# Mutations in a minibinder against a carboxyltransferase domain-containing protein

The target is a carboxyltransferase domain-containing protein from Sphingobacteriaceae, possibly a single domain of it.

Target sequence: MRVPFGRPGHSSTPSFNIDFLSESAVTIEFGQEIDEITFNRVHQLDELVNRLPFEGFIATVPAYTSLAIFYDTIQVVQAKQLYGLNSFERISNYLIELQQQAIPINEIKKEPIHLPICYEEELGPDLAYVASYHNISTQELIKLHSSTTYKVYMIGFVPGFAYLGGTPSLLETPRKKIPRKQVPAGSVGIAGKQTGIYPLEISGGWQIIGCTPLRLFDINRSSPSLLRAGDEVIFDTIDLREFKRLRRSNES

Starting binder sequence: MFEYFLRRMQLVLPEFDDGFDDEDLEEMDELEEELEEAIKREPELAKRYRQALAVLELIRSAKGEGDPDGLQKAAELVSQLRQAYNFARARARS

Modelled complex:
């Protein structure tokens, strides 16, 4: 007999809700909002389950705010390392225990990717506007922007457009009212709470504060995309001379 | 090939309460066999093919029990697999 629909999970933790999908699947719901906190929770649990799988584990499928976990029901019910009256309880208890073990030291930090960026006026045409909007100097804006660690939230439909979370609230700035007709490839911008990097020369309304000389997408590299969802990014300030040197090197 | 399998999976998902017919069952059986063979042919994509297989089993279970919430979740998961794959593949195109 199947566990009835709508059975409350044994997950009384404030972190997530565990819901029944089928005899061989559960979904873990972290919230309704697509934000950096929820993204990190989904990815962290996904990584943990795949690294420390239970007997009968088949696969995970992450979504924006949830994680589906698939398993062999018979193996789960028979597994000696799992406790519970049925497969749902056994998986729920596994997830609760896994979460408790991981919370204090879960994050094994990858080294951030250091992206060179030039904030000089011809490459950051909106830099002065953003600084004025927040009543700070351009040097203070650059210091705050370049000292922040960003997380790649997603790579957009335009190949290589990186949406970065973590923009300081002091730099939050509305989109331009009139989009620029041509935003150069590598341009780094702010729109609302997001920092983004243009992979191609296209039109756009982001406030452009600088430019990276690196190619975010290059099919000839051993790893064609420079950035992936989940990567951490820090912007390293360079001057215009170094920008031109690096851009020339990437193009040959 | 992976994207093509996901499109075929979407075709066996009912848009509404269309019910369950023998053609859908045969397509799901063919999909399962082809996905299992795809793991052997393209081992670098084995994780993605196993995810697709798992979601296909959810579709089968939800169709067999007449579970519209399960079918809705399965459709969401197919969409998420497509988005993840398309992002990865877009890195290879210029």
């Amino acid at each position: 007999m199947r566990v009835p629909f709508g059975r409350p999970g044994h997950s009384s933790t404030p972190s997530f809700n565990i819901d029944f999908l089928s005899e061989s699947a559960v979904t873990i719901e972290f919230g309704q909002e697509i934000d950096e906190i929820t993204f990190n929770r989904v990815h962290q649990l996904d990584e943990l389950v795949n690294r420390l799988p239970f007997e009968g584990f088949i696969a995970t499928v992450p979504a924006y705010t949830s994680l589906a976990i698939f398993y062999d029901t018979i193996q789960v019910v028979q597994a000696k390392q799992l406790y519970g009256l049925n497969s749902f309880e056994r998986i729920s208890n596994y997830l609760i225990e896994l979460q408790q073990q991981a919370i204090p030291i879960n994050e094994i930090k990858k080294e951030p990717i250091h992206l060179p960026i030039c904030y000089e006026e011809e490459l950051g045409p909106d830099l002065a506007y953003v600084a004025s909007y927040h009543n700070i100097s351009t040097q203070e804006l650059i210091k705050l922007h370049s000292s922040t660690t960003y997380k790649v939230y997603m790579i957009g439909f335009v190949p290589g457009f990186a949406y970065l979370g973590g923009t300081p609230s002091l730099l939050e700035t509305p989109r331009k009212k009139i989009p620029r007709k041509q935003v150069p490839a590598g341009s780094v911008g702010i729109a609302g709470k997001q920092t983004g990097i243009y992979p191609l020369e296209i039109s756009g309304g982001w406030q452009i504060i600088g430019c990276t000389p690196l190619r975010l997408f290059d099919i000839n590299r051993s790893s064609p995309s420079l950035l992936r969802a989940g990567d951490e990014v820090i912007f390293d300030t360079i001057d215009l001379r170094e920008f031109k040197r690096l851009r020339r090197s990437n193009e040959s | 090939m992976f994207e093509y399998f996901l499109r075929r999976m979407q075709l066996v998902l009912p848009e509404f309460d269309d019910g369950f017919d023998d053609e859908d069952l045969e397509e799901m059986d063919e999909l399962e066999e082809e996905l299992e063979e795809a793991i052997k042919r393209e081992p670098e994509l084995a994780k993605r093919y196993r995810q697709a297989l798992a979601v296909l089993e959810l579709i089968r279970s939800a169709k067999g029990e007449g579970d519209p919430d399960g079918l809705q979740k399965a459709a969401e998961l197919v969409s998420q697999l497509r988005q993840a794959y398309n992002f990865a593949r877009a890195r290879a195109r210029s």

All structures and binding outcomes below are in silico predictions, not measurements.

1. Q80A+R91I is expected to strengthen the complex with the target relative to the starting binder, the initial reference. Both positions lie in binder helix 4. Q80 rests against target loop residues A63 and Y64, whereas the smaller A80 touches only A63. R91 lies against target F217, while I91 meets target L200 in a shifted pose. Pairing isoleucine with leucine plausibly suits this nonpolar spot, and alanine may let the helix settle against the loop, but neither mutation is tested alone. The variant becomes the reference.

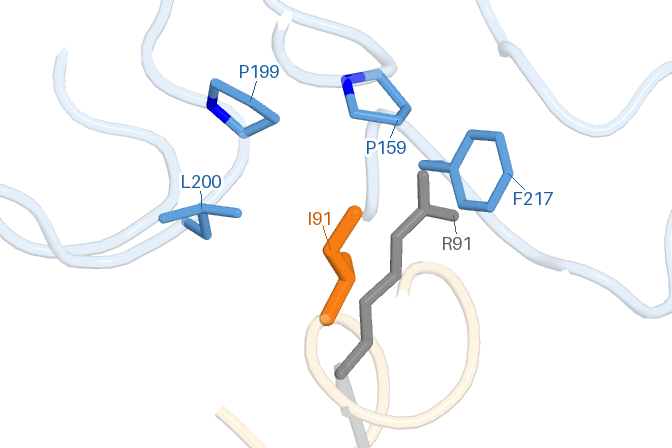
R91I with target P159, P199, L200 and F217, the old binder overlaid on the new pose; in close-ups the old side chain is gray, the new one orange and target residues blue. Only one of the repeated predictions is pictured each time, with dashes for its possible hydrogen bonds; the text counts only contacts that most of the models share.

2. With Q83R+S94Q added, the binder is predicted to bind more tightly than the reference. In helix 4, R83 preserves the hydrogen bond and packing that Q83 makes with target Y64. At the binder's C-terminus, S94 has no stable contact, but the longer Q94 lies against target L200 and E201 and hydrogen-bonds to the E201 backbone. The pose shifts again. This new attachment is the more visible explanation, although R83 may also contribute. The variant becomes the reference, carrying Q80A+R91I forward.

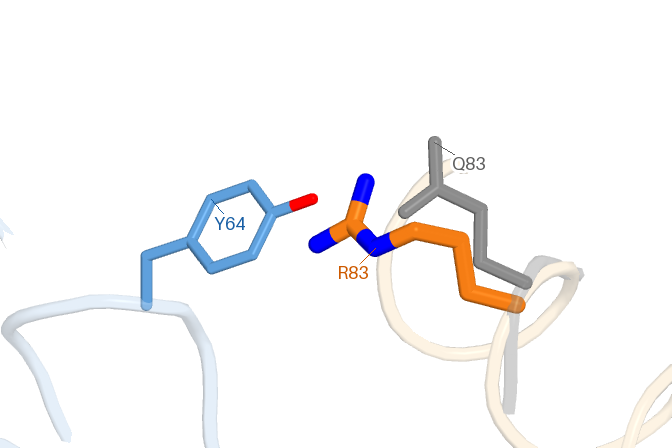
Q83R with target Y64, the old binder overlaid on the new pose.

3. For F87A+A92R, the result is a loss of predicted binding relative to the reference. F87, in helix 4, contacts target I155 and G156 in the starting design but has no consistent partner in the reference. A87 only grazes target P159. Further along the helix, A92 makes no lasting contact, and R92 just brushes target R215. Removing an aromatic ring or bringing like charges together could be costly, but these faint contacts do not settle the cause. The reference is retained.

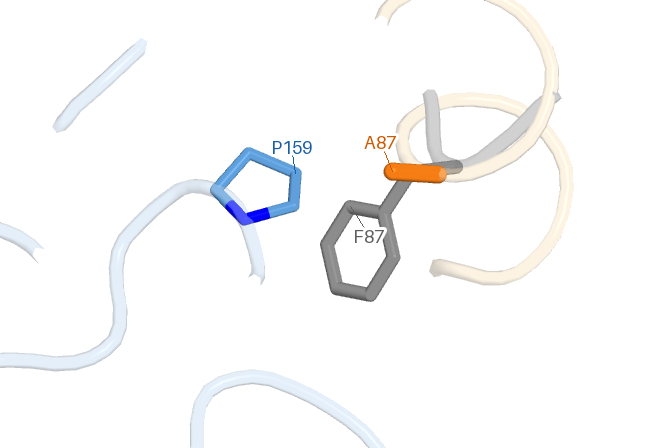
F87A with target P159, the old binder overlaid on the new pose.

4. Carrying E15A+F87A, the binder forms a modelled interaction that is much weaker than that of the reference. Neither loop position 15 nor position 87 engages the target steadily, before or after mutation, yet the pose shifts. The contacts do not explain the loss. F87A is shared with variant 3, which suggests that the ring matters indirectly, though the larger drop here leaves room for an effect of E15A. Both mutations are discarded.

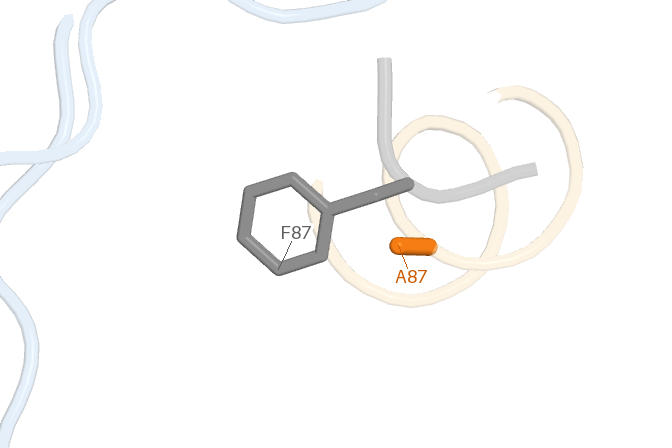
F87A, the old binder overlaid on the new pose, with no target residue near enough to draw.

5. For predicted binding, D24S+A88V is detrimental. Position 24 in helix 2 and position 88 in helix 4 lack stable target contacts in both designs. However, the pose shifts and binder Q94 loses its packing against target L200. Valine is bulkier than alanine and less favorable in a helix, so it may disturb the approach of the C-terminus, although D24S cannot be excluded. The reference stands.

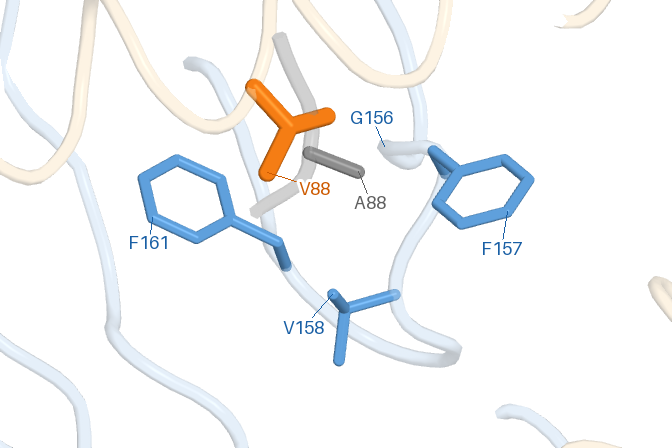
A88V with target G156, F157, V158 and F161, the old binder overlaid on the new pose.

6. K73N+I91W is predicted to make the binder hold the target far more loosely. K73, in helix 4, packs against target L21, forms a salt bridge with E29 and hydrogen-bonds to S66, all on target strands. The short, neutral N73 keeps only the L21 contact. I91 lightly touches target P159 and L200 in the reference, while the bulky W91 finds no steady partner. In the shifted pose, binder R48, A84 and A88 meet target F157, which apparently does not compensate. Loss of the lysine's polar bonds is a likely cause, with W91 possibly adding to it. The variant is not kept.

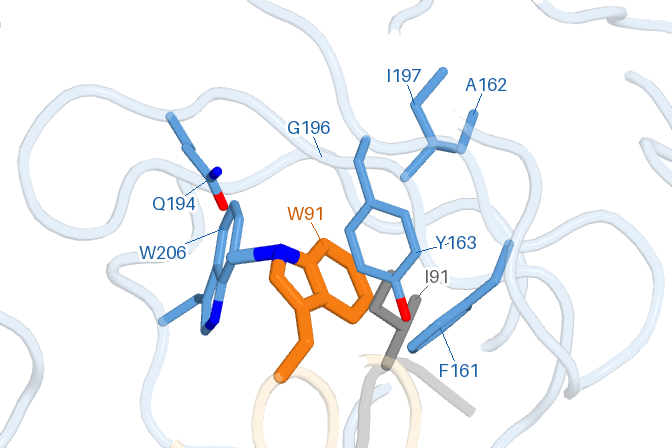
I91W with target F161, A162, Y163, Q194, G196, I197 and W206, the old binder overlaid on the new pose.

7. K40R+A46Q is expected to weaken the complex greatly. K40 in helix 2 and A46 in helix 3 have no regular contact with the target, and the variant cannot be placed on it reliably. Interface contacts therefore offer no explanation. K40R preserves the charge, whereas A46Q introduces a larger polar side chain that might disturb the packing of the binder's own helices. The reference is unchanged.

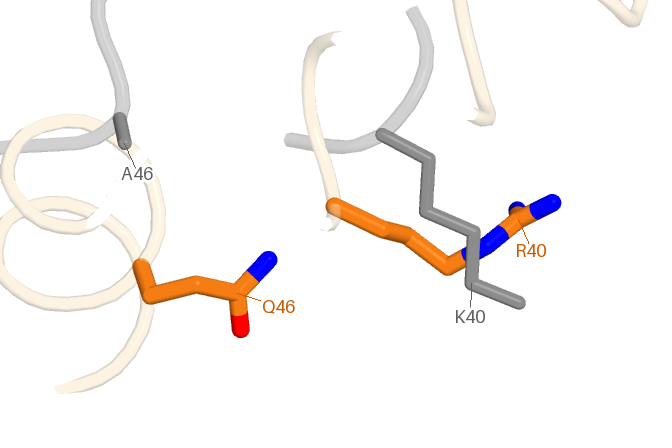
K40R+A46Q, the variant overlaid on the earlier design's pose, with no target residue near enough to draw.

8. Once A46Q+G70A is introduced, the binder is predicted to bind much more loosely. Like A46, G70 in helix 4 makes no stable target contact, and again no dependable pose emerges. The recurrence of A46Q casts suspicion on it without isolating it. G70 also lies near target R7, F20 and L21, where an added methyl group might be hard to accommodate. Neither mutation is carried forward.

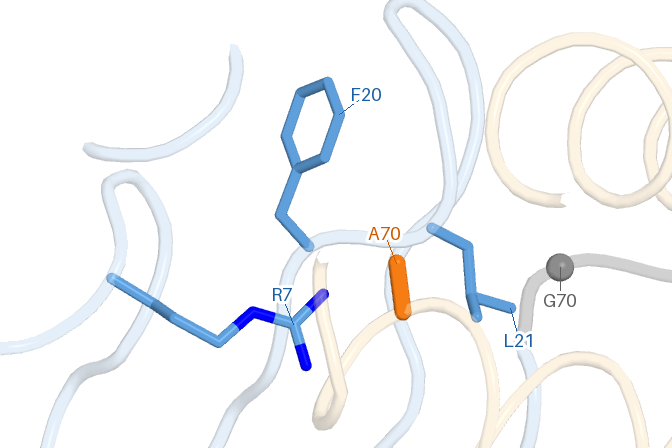
G70A with target R7, F20 and L21, the variant overlaid on the earlier design's pose.

9. For L81N+R93G, computed binding falls far below that of the reference. L81, in helix 4, makes a hydrophobic contact with target strand residue V61. N81 instead hydrogen-bonds to the backbone of target P62 and lies against F157. Near the C-terminus, R93 has no steady partner, and G93 barely reaches target L200. As the pose shifts, binder V55 moves from target F70 to V61, and Q94 loses its packing on L200. Binder R48 and A80 gain contacts with target F157 and Y64, respectively. A polar residue at 81 probably unsettles the hydrophobic center, while a flexible glycine may loosen the tail. The reference is retained.

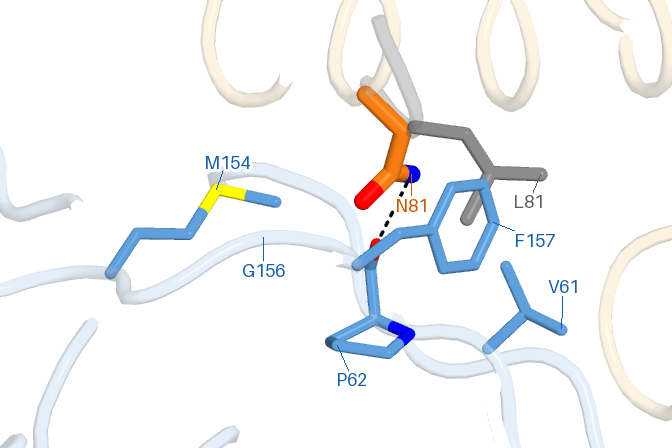
L81N with target V61, P62, M154, G156 and F157, the old binder overlaid on the new pose.

10. Carrying Q51V+K73Q, the binder forms a far weaker predicted interaction than the reference does. Q51, in helix 3, hydrogen-bonds to the backbone of target T60 and rests against V61. Valine has no side-chain group for that bond, and glutamine at 73 lacks the charge for a salt bridge with target E29. The variant has no reliable pose, consistent with weakening the polar anchors of both helices, though their shares cannot be separated. It is set aside.

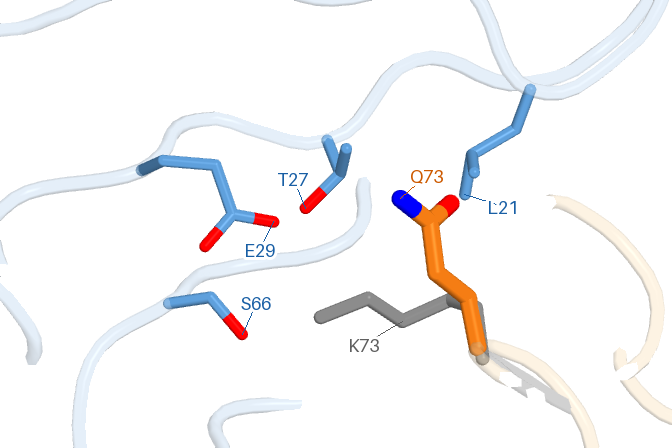
K73Q with target L21, T27, E29 and S66, the variant overlaid on the earlier design's pose.

11. F87V+R93V is detrimental to predicted binding. V87 only skims target P159, and position 93 stays without a stable contact, so the contacts say little about the loss. As in variants 3 and 4, a smaller residue replaces F87, again hinting that its bulk is useful, but R93V may also be responsible. The reference stands.

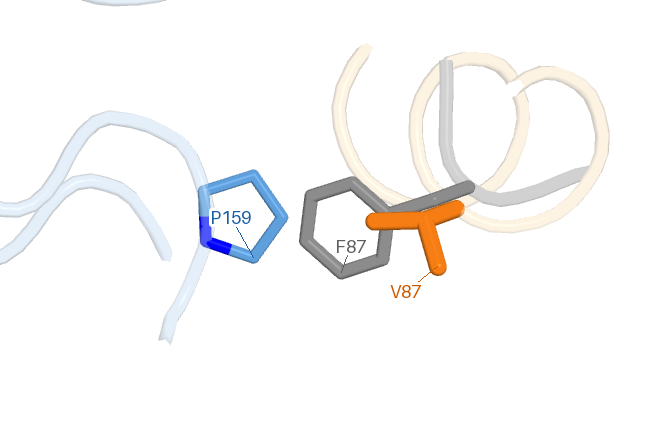
F87V with target P159, the old binder overlaid on the new pose.

12. L77K+F87L is predicted to loosen binding sharply. L77, in helix 4, sits on the hydrophobic patch formed by target strand residues V61, A68 and F70. Lysine would bring a charge into this patch, where shedding its surrounding water is likely to be costly. No trustworthy pose is obtained. L77K is the more evident liability, but F87L also removes the ring missing from variants 3, 4 and 11. Both are discarded.

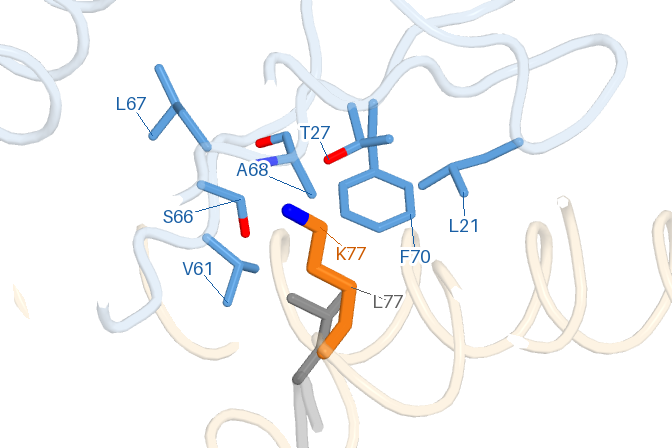
L77K with target L21, T27, V61, S66, L67, A68 and F70, the variant overlaid on the earlier design's pose.

13. E76L+R83F is expected to weaken the complex substantially. In helix 4, E76 lies against target A63, and L76 extends this contact to Y64. F83, however, cannot make the hydrogen bond that R83 forms with target Y64 and scarcely touches that residue. The pose shifts, separating binder V55 from target F70 and breaking the hydrogen bond from binder K73 to target S66. Added hydrophobicity along this loop seems a poor exchange for polar bonding, although either mutation could drive the shift. The reference is unchanged.

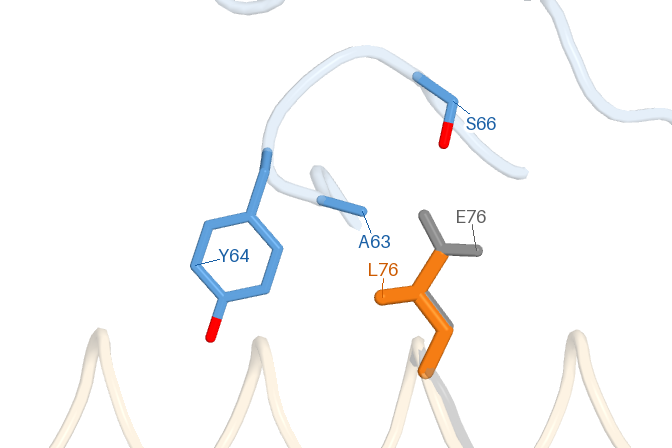
E76L with target A63, Y64 and S66, the old binder overlaid on the new pose.

14. With R50A+S61N, the binder is predicted to bind far more loosely. Both positions are in helix 3, at the margins of the interface, where R50 brushes target A59 and S61 brushes target S22. The variant has no well-defined placement. Such light contacts do not account for so large a loss; crowding by N61 or a structural role for R50 is possible. The variant is not kept.

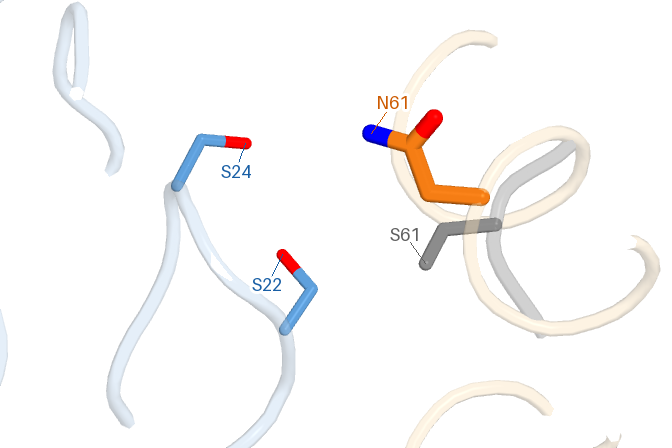
S61N with target S22 and S24, the variant overlaid on the earlier design's pose.

15. For K73R+L81T, the result is a large loss of predicted binding. The binder adopts a different pose, in which R73 lies against target F20 and L21 and hydrogen-bonds to the L21 backbone, giving up the bonds to E29 and S66. The smaller, polar T81 contacts target A63 instead of V61. Positive charge at 73 thus does not by itself preserve the salt bridge. Lysine's shape may matter, or the loss of L81, also seen in variant 9, may displace the helix. The reference is retained.

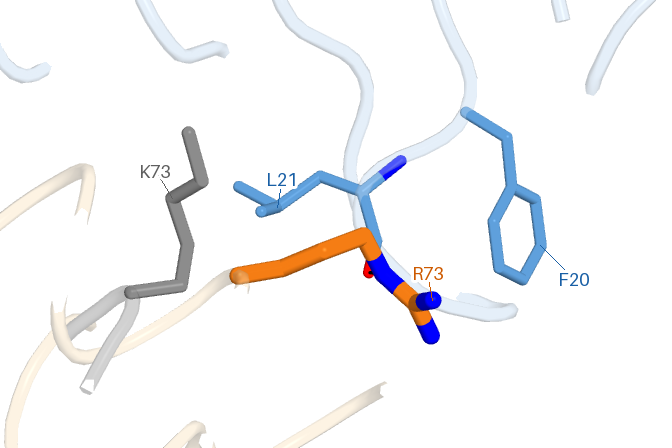
K73R with target F20 and L21, the old binder overlaid on the new pose.

16. Carrying Q51M+D69Q, the binder forms a much weaker modelled interaction than the reference does. Methionine is similar in size to glutamine but, like valine in variant 10, cannot reproduce its hydrogen bond to the target T60 backbone. D69, in helix 4, only grazes target R7, though neutralizing it could remove some electrostatic attraction. No reliable pose is found. Both substitutions at 51 point to a need for the amide, but each comes with a second mutation. The reference stands.

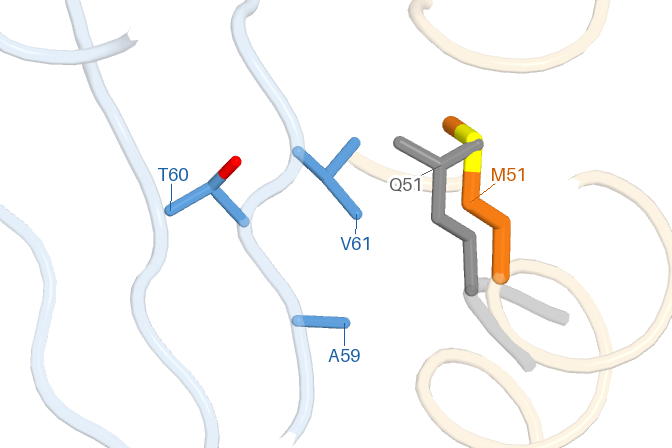
Q51M with target A59, T60 and V61, the variant overlaid on the earlier design's pose.

The best design overall is variant 2, which carries Q80A+Q83R+R91I+S94Q. It is predicted to bind better than the starting design, with a confidently modelled interface.

Final binder sequence: MFEYFLRRMQLVLPEFDDGFDDEDLEEMDELEEELEEAIKREPELAKRYRQALAVLELIRSAKGEGDPDGLQKAAELVSALRRAYNFARAIARQ

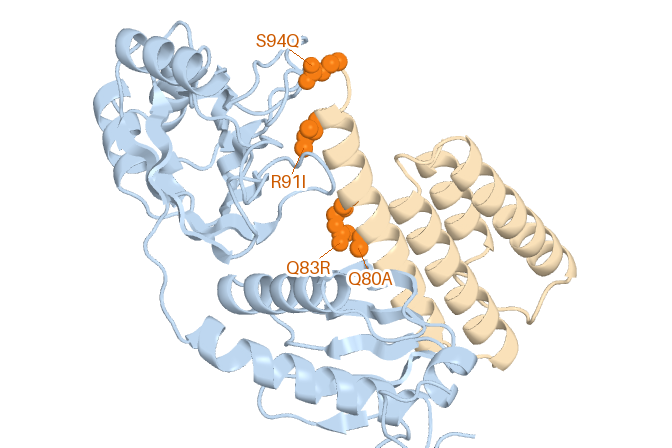
The whole final complex, with the target pale blue, the binder pale orange and side chains that differ from the start as orange spheres.

The predictions favor a hydrophobic center on binder helices 3 and 4 that covers the target's strands. Binder A54, V55 and L58 meet target F70, with L58 also reaching L21. Binder L77 covers target V61, A68 and F70, and L81 adds to the packing on V61. Around this center, the favored polar anchors are a glutamine at 51 for the target T60 backbone, a lysine at 73 for target E29 and S66, and a hydrogen-bonding residue at 83 for target Y64, arginine in the best design. Binder E76 and a small A80 lie against target A63. At the C-terminal end, the favored design has isoleucine at 91 and a glutamine at 94 that reaches target L200 and E201.

The predictions disfavor variants with charged or polar residues at 77 or 81, nonpolar residues at 51 or 83, or replacements for K73. Variants that shrink F87 or carry A46Q also fare poorly, so lack of a target contact does not make a position free to change. Because all mutations are tested in pairs, these preferences for individual positions remain inferences.